User: A phasin family protein from Spirochaetales offers long helices where oily side chains lie among lysines, so a binder must cover greasy surface while accommodating charge. How do mutations in a helical minibinder cope with that?

Target: MTFGDRMKELFEQGAHASKDFALKAGEVAQDLGGKGLQASKEFASKAGAKAQEMGEIGVLKFEIKQYEWQAQKLIGRLGTEAYKRLSEEDAETLSREDTAIKAILAEIASVKAAIEKRENEIQNRKG

Starting binder: SEEADMMKFMLELGLIGFDSLVELIAFTIKELTKILANQEAADRNGGEDSEEAKKTIRSVIKILKKAIKELKALKKKVQNLMPEAEEMIAELN

Predicted structure:
Amino acid sequence: MTFGDRMKELFEQGAHASKDFALKAGEVAQDLGGKGLQASKEFASKAGAKAQEMGEIGVLKFEIKQYEWQAQKLIGRLGTEAYKRLSEEDAETLSREDTAIKAILAEIASVKAAIEKRENEIQNRKG
Amino acid sequence: SEEADMMKFMLELGLIGFDSLVELIAFTIKELTKILANQEAADRNGGEDSEEAKKTIRSVIKILKKAIKELKALKKKVQNLMPEAEEMIAELN
Repeated sequence: MTFGDRMKELFEQGAHASKDFALKAGEVAQDLGGKGLQASKEFASKAGAKAQEMGEIGVLKFEIKQYEWQAQKLIGRLGTEAYKRLSEEDAETLSREDTAIKAILAEIASVKAAIEKRENEIQNRKG
Repeated sequence: SEEADMMKFMLELGLIGFDSLVELIAFTIKELTKILANQEAADRNGGEDSEEAKKTIRSVIKILKKAIKELKALKKKVQNLMPEAEEMIAELN
């Protein structure tokens, strides 16, 4: 039907797959527990540790995407200011020292630093 | 528009989620394969309990490998929607 409906269907299929995985992993852990406590404990511990690692990296990646959207908005604001100066106010040039432009550039630099920090954290966790 | 921007953002989040799940499932398959190999090596005391556990592990590994294929196909479908979202953003801007 719509682009949004197509998106929703794909995400629902992904959510179903995630739930099915959790159920299957639980079944194995329970069966291993019936066979021998050591194997069940080792499997559960390793699976839990990996899931935690993936969750922590996922949060960092999510935050990076949020900062990337912020940067896009800030670049749009910069374009709006440039249009105002050049087209509506008849400025011949733009200056990095213009108060509005300077403020927007500082915000962009801050957002880029936040992205870099999180990219470094992800890289450190892959070691 | 804001709607097209939101759709692109949601697609990007979905791709991160699919990648994370695939990696977790692949790790789980790797660990189950190790458990299966260890049980086969230790089968000096094997019985029907050992054989049923090994059958269960093999069945789950097969299911998880299929799940990875399905998730990668879903990821590709989401990736194919990304150009549509970008085109909508470009047309509205």

Advisor: Each mutant is compared with the incumbent, the best design so far. All structures and effects on binding are computational predictions, not measurements.

User: How does aspartate in place of both Glu12 and Glu31 compare with the starting binder?

Advisor: It falls far short in predicted affinity, with no reliable pose. In the binder's first helix, Glu12 lies against target Lys65 and Glu31 forms a salt bridge with target Lys46. Aspartate keeps the charge but may lack the reach.

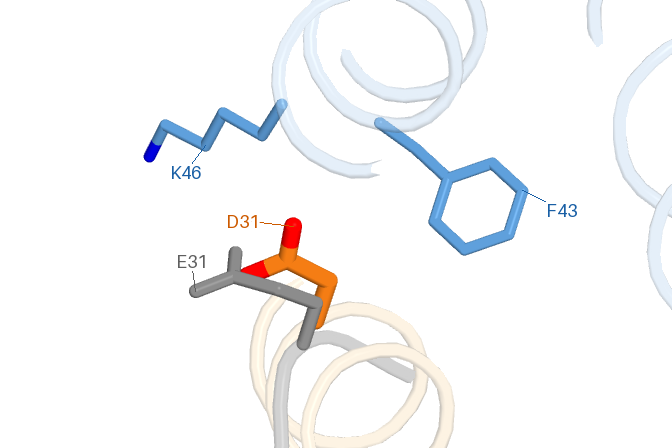
Aspartate in place of Glu31 near target Phe43 and Lys46, with the old side chain gray, the new orange and target residues blue. These views use one predicted model apiece and draw its polar contacts as dashes; a bond that most other predictions lack is treated as absent in the text.

User: Should valine in place of Glu12, with leucine in place of Phe27, bind worse?

Advisor: Yes, far worse, by prediction, and no dependable pose emerges. Phe27, in the first helix, rests on target Lys46 and Lys50, whose carbon chains may prefer a broad ring. Losing the acid beside target Lys65 could matter equally.

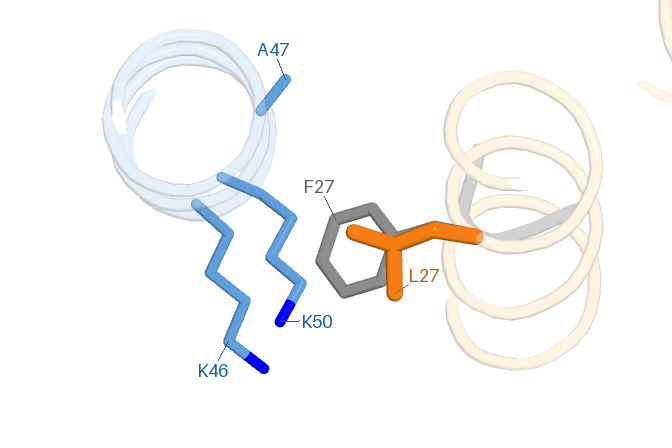
Leucine in place of Phe27, with target Lys46, Ala47 and Lys50.

User: What does glutamine in place of Met10, with phenylalanine in place of Gly17, do to affinity?

Advisor: It raises predicted affinity, and this mutant becomes the incumbent. In the first helix, Gln10 retains methionine's contact with target Met7 but loses target Phe11. Phe17 reaches target Gly14, where glycine had no steady contact. The ring plausibly fills empty space, though neither mutation is tested alone.

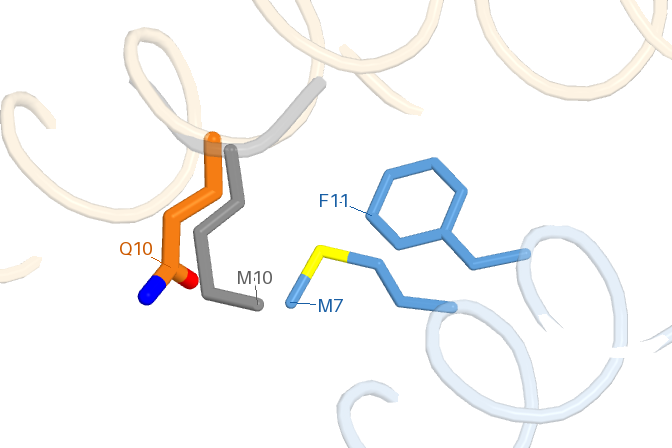
Glutamine in place of Met10, with target Met7 and Phe11.

User: Does isoleucine in place of Leu32, with lysine in place of Leu81, undermine the incumbent?

Advisor: Yes, severely, in the prediction, leaving no credible pose. Leu32 meets target Phe43, while Leu81, in the second helix, covers target Phe3, Met7 and Leu10. Charge on that oily patch is probably costly, and isoleucine's different branching may contribute.

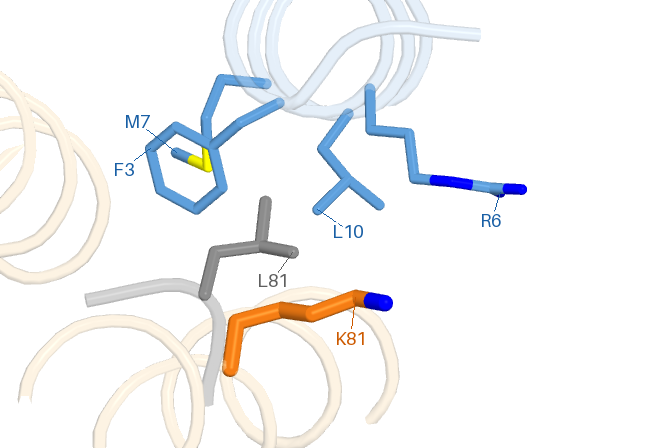
Lysine in place of Leu81, with target Phe3, Arg6, Met7 and Leu10.

User: Is the mutant with methionine in place of Phe17 and glutamine in place of Leu21 a stronger binder?

Advisor: No, it is predicted to be far weaker, with its placement unresolved. Phe17 covers target Gly14, and Leu21, a turn along, covers target Ala17 and Ser18. Such small residues may need bulky, nonpolar partners.

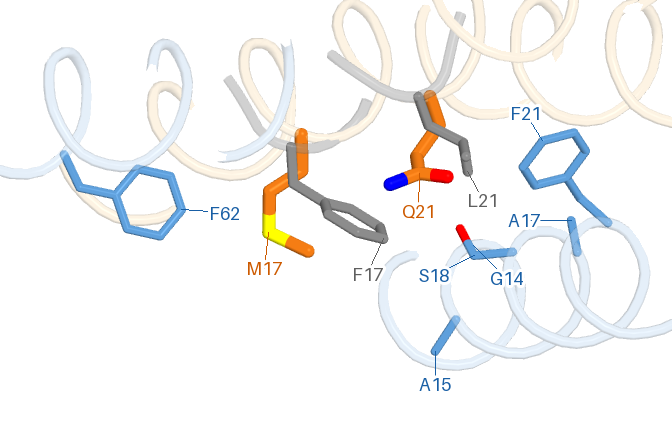
Methionine in place of Phe17 and glutamine in place of Leu21, with target Gly14, Ala17, Ser18 and Phe21.

User: How does alanine in place of Glu23, with lysine in place of Met88, compare?

Advisor: It falls far short in the prediction. Glu23, in the first helix, pairs with target Lys50 and touches target Met54; Met88, in the second, meets target Phe3. Neither replacement holds a steady contact, and the binder shifts, taking its Phe9 off target Gln66 and Trp69. Either loss could be responsible.

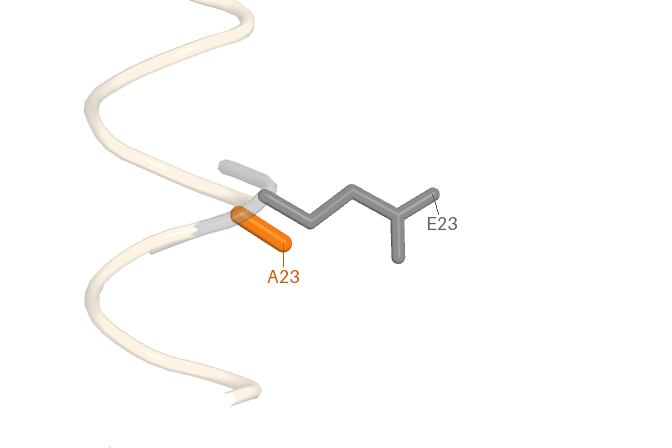
Alanine in place of Glu23, with the old binder laid onto the new pose and no target residue near enough to draw.

User: Should glutamine in place of Leu21, with glutamate in place of Thr56, bind worse?

Advisor: Yes, much worse, with no trustworthy pose predicted. Thr56, in the second helix, hydrogen-bonds to target Asp31, which would likely repel glutamate. Polar Gln21 is also suspect, appearing again in a mutant that fares badly.

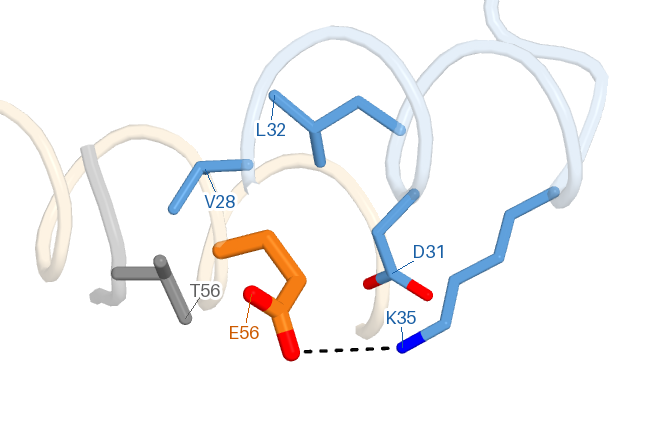
Glutamate in place of Thr56, with target Val28, Asp31, Leu32 and Lys35.

User: What does valine in place of Thr28, with glutamate in place of Gln39, do?

Advisor: It raises predicted affinity, making this the incumbent. In the first helix, Val28 meets target Phe21 and Phe43 as threonine does, but offers those rings a methyl instead of a hydroxyl. Glu39 touches Leu37 in a target loop, whereas glutamine had no steady partner. Either could explain the gain.

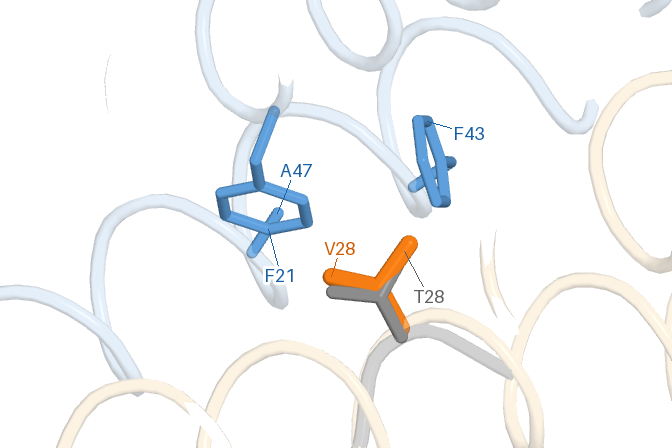
Valine in place of Thr28, with target Phe21, Phe43 and Ala47.

User: Does alanine in place of Glu52 undermine the incumbent?

Advisor: No, it keeps pace in predicted affinity, and the incumbent stays. Either side chain at this second-helix position touches target Lys35, so the charge seems dispensable.

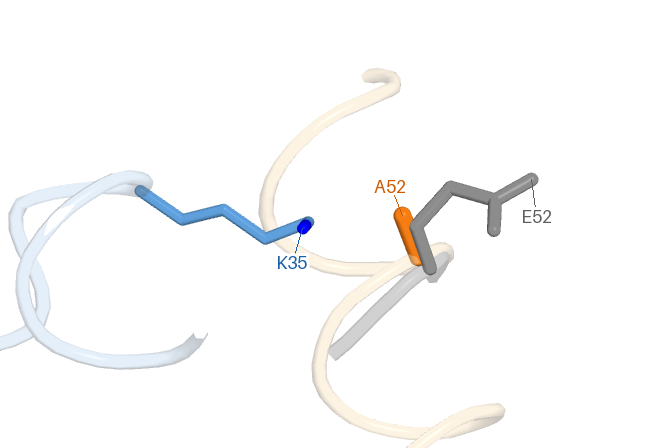
Alanine in place of Glu52, with target Lys35.

User: Is the mutant with isoleucine in place of Leu11 stronger?

Advisor: No, it is predicted to be weaker. This first-helix residue trades target Met7 for target Phe3, and binder Gln10 also loses Met7. Branching near the backbone may disturb the local fit.

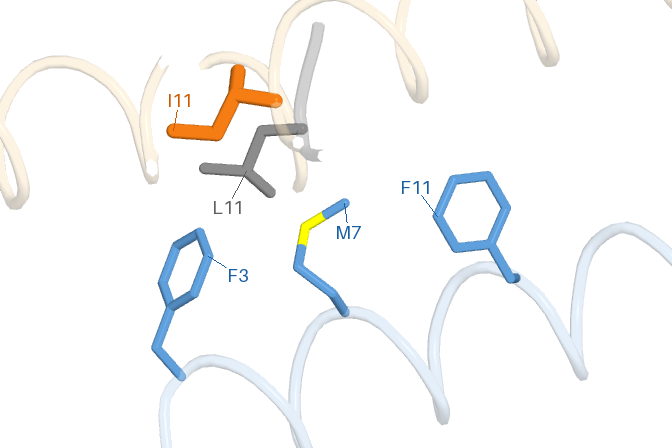
Isoleucine in place of Leu11, with target Phe3, Met7 and Phe11.

User: How does asparagine in place of Glu12, with isoleucine in place of Leu21, compare?

Advisor: Its predicted affinity falls far short. Asn12 still meets target Lys65 but lacks the hydrogen bond that Glu12 makes to target Trp69 in the incumbent. Ile21 only grazes target Ser18, which leucine covers. Both may lack reach.

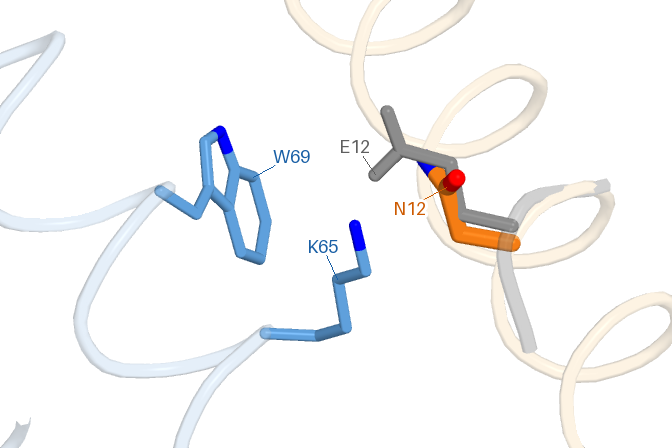
Asparagine in place of Glu12, with target Lys65 and Trp69.

User: Should aspartate in place of Glu12, alone, bind worse?

Advisor: Yes, it is expected to bind worse. Asp12 stays against target Lys65 but loses the hydrogen bond to target Trp69. With charge unchanged, length seems to matter, consistent with the shorter valine and asparagine.

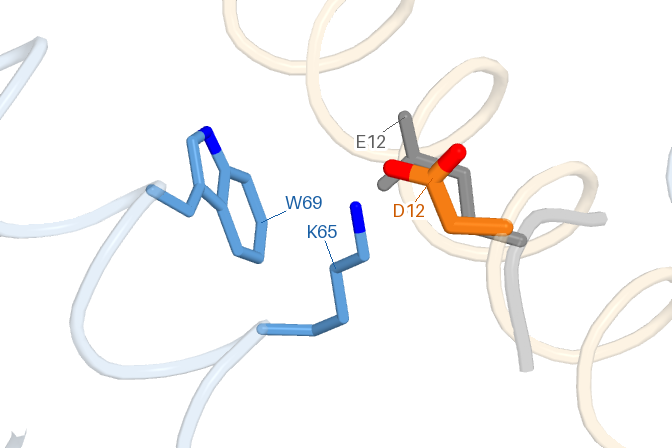
Aspartate in place of Glu12, with target Lys65 and Trp69.

User: What does glutamate in place of Asp5, with isoleucine in place of Phe17, do?

Advisor: It lowers predicted affinity. Near the first helix's start, Glu5 keeps aspartate's contact with target Trp69 and adds a salt bridge to target Lys73. Ile17, however, loses target Gly14, so the missing ring may outweigh the new pairing.

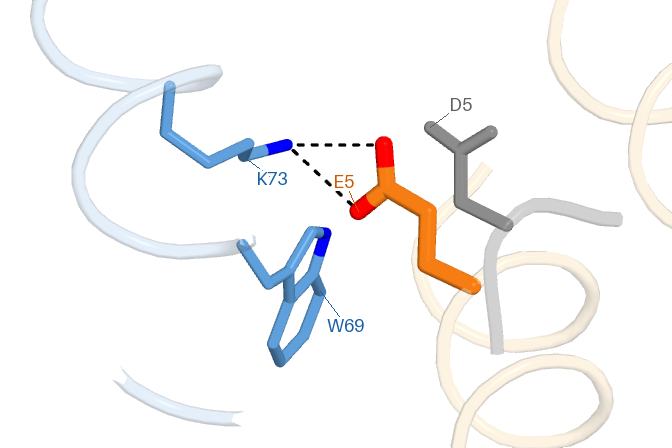
Glutamate in place of Asp5, with target Trp69 and Lys73.

User: Does phenylalanine in place of Val78 undermine the incumbent?

Advisor: Yes, badly, according to the prediction. In the second helix, the ring keeps valine's contact with target Leu10 and adds target Met7, but binder Phe18 loses target Gly14 and binder Glu12 nears the like-charged target Glu68. The extra bulk probably displaces its neighbours.

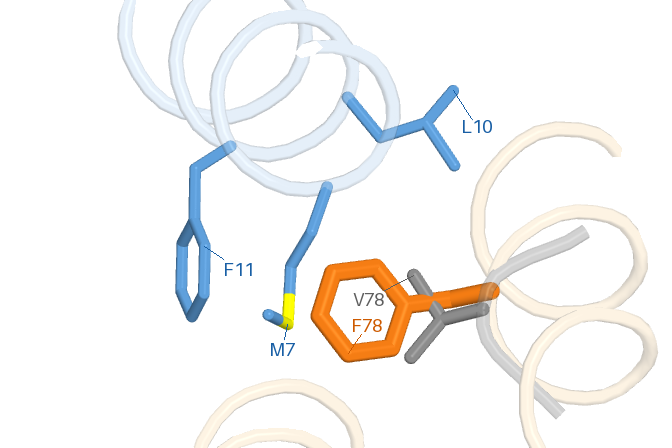
Phenylalanine in place of Val78, with target Met7, Leu10 and Phe11.

User: Is the mutant with glutamine in place of Ala85 stronger?

Advisor: No, it is computed to be far weaker, without a convincing pose. Ala85, late in the second helix, sits against target Phe3, where there may be little room for anything larger.

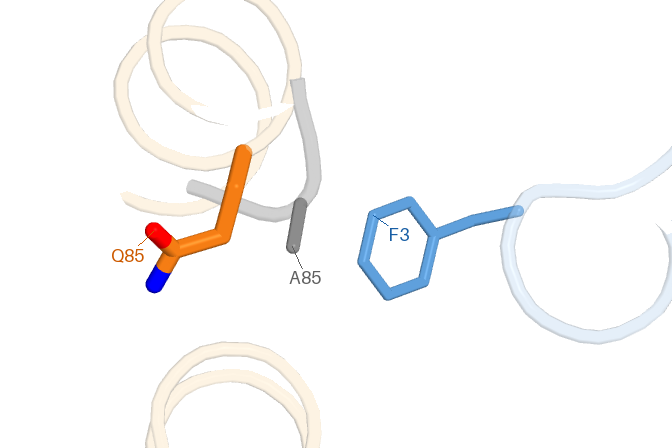
Glutamine in place of Ala85, with target Phe3.

User: How does glutamine in place of Met7, with alanine in place of Ile16, compare?

Advisor: It falls short in predicted affinity. In the first helix, Gln7 keeps target Phe3 and adds target Met7, though an amide suits oily neighbours poorly. Ala16 gives up isoleucine's hold on target Lys61 and Phe62, another plausible cost.

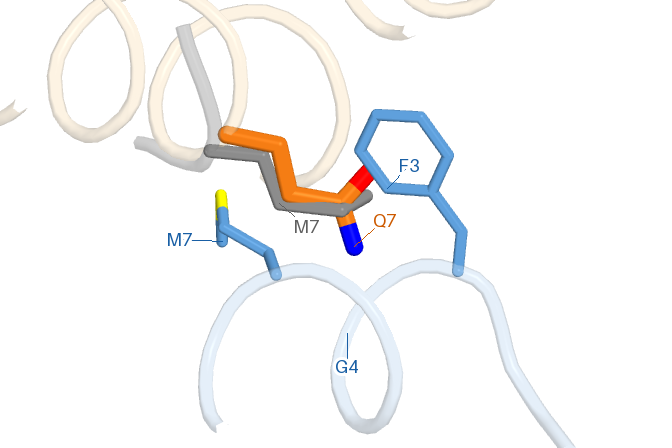
Glutamine in place of binder Met7, with target Phe3, Gly4 and Met7.

User: Should aspartate in place of Glu84, with valine in place of Ala85, bind worse?

Advisor: Yes, far worse, by prediction. Asp84 loses glutamate's salt bridge to target Arg6 and its contact with target Phe3, a ring that Val85 merely brushes. A shortened acid and a bulkier neighbour may both hurt this end of the second helix.

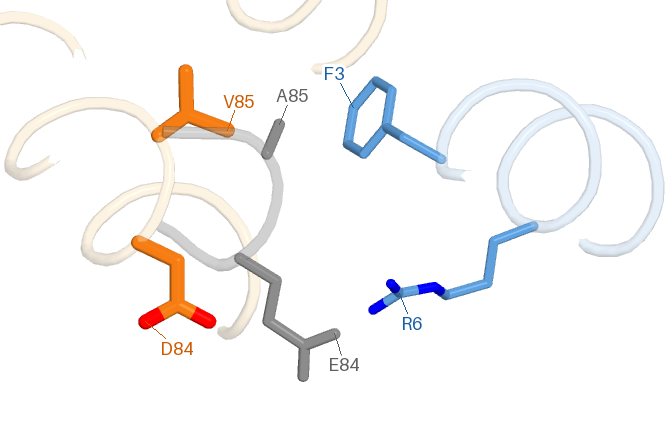
Aspartate in place of Glu84 and valine in place of Ala85, with target Phe3 and Arg6.

User: What does tyrosine in place of Phe18 do?

Advisor: It raises predicted affinity greatly, giving a new incumbent. This first-helix ring stays on target Gly14, now also covers target Leu10, and hydrogen-bonds to that leucine's backbone. Binder Gln10 and Leu11 gain target Phe11, although binder Phe17 leaves Gly14. The added hydroxyl plausibly anchors the ring without sacrificing its packing.

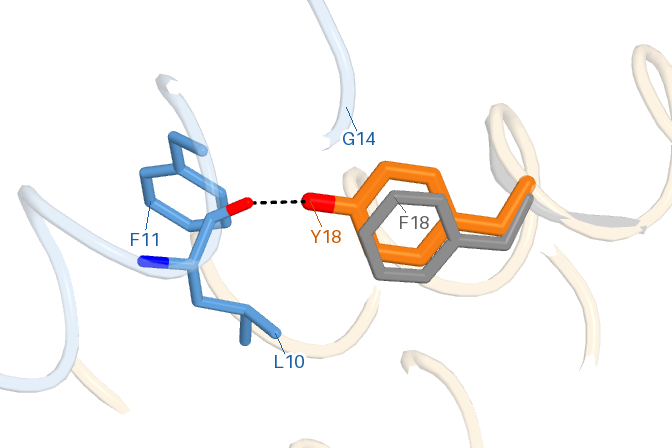
Tyrosine in place of Phe18, with target Leu10, Phe11 and Gly14.

User: Which design is best overall, and what does this target want?

Advisor: The best is that last mutant, predicted to bind far better than the start, carrying Gln10, Phe17, Tyr18, Val28 and Glu39: SEEADMMKFQLELGLIFYDSLVELIAFVIKELTKILANEEAADRNGGEDSEEAKKTIRSVIKILKKAIKELKALKKKVQNLMPEAEEMIAELN

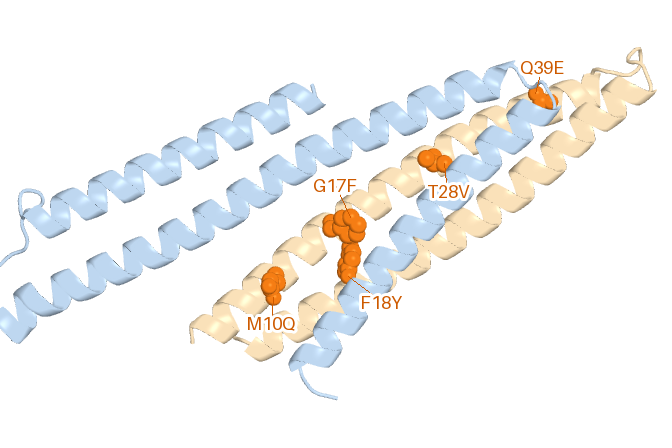
The final complex, with the target pale blue, the binder pale orange and side chains that differ from the start as orange spheres.

The predictions favor a largely nonpolar first helix: Leu11 against target Phe3, Met7 and Phe11, Ile16 against target Phe62, Leu21 over target Ala17 and Ser18, and Val28 against target Phe21 and Phe43. They favor rings at binder positions 17 and 18, with the clearest gain from tyrosine bonding to the target backbone. Long acids appear to suit the margins, with Glu12 reaching target Trp69, and Glu23 and Glu31 pairing with target Lys50 and Lys46.

The second helix's contacts are less certain, since they shift in the final model, where binder Leu81 meets target Leu10, Met88 covers target Phe3 and Glu91 pairs with target Arg6. The predictions argue against enlarging binder Val78 or Ala85, shortening Glu12 or swapping Leu11 for isoleucine. More tentatively, since the evidence comes from paired mutations, they discourage polar or charged replacements for Leu21, Leu81 and Met88.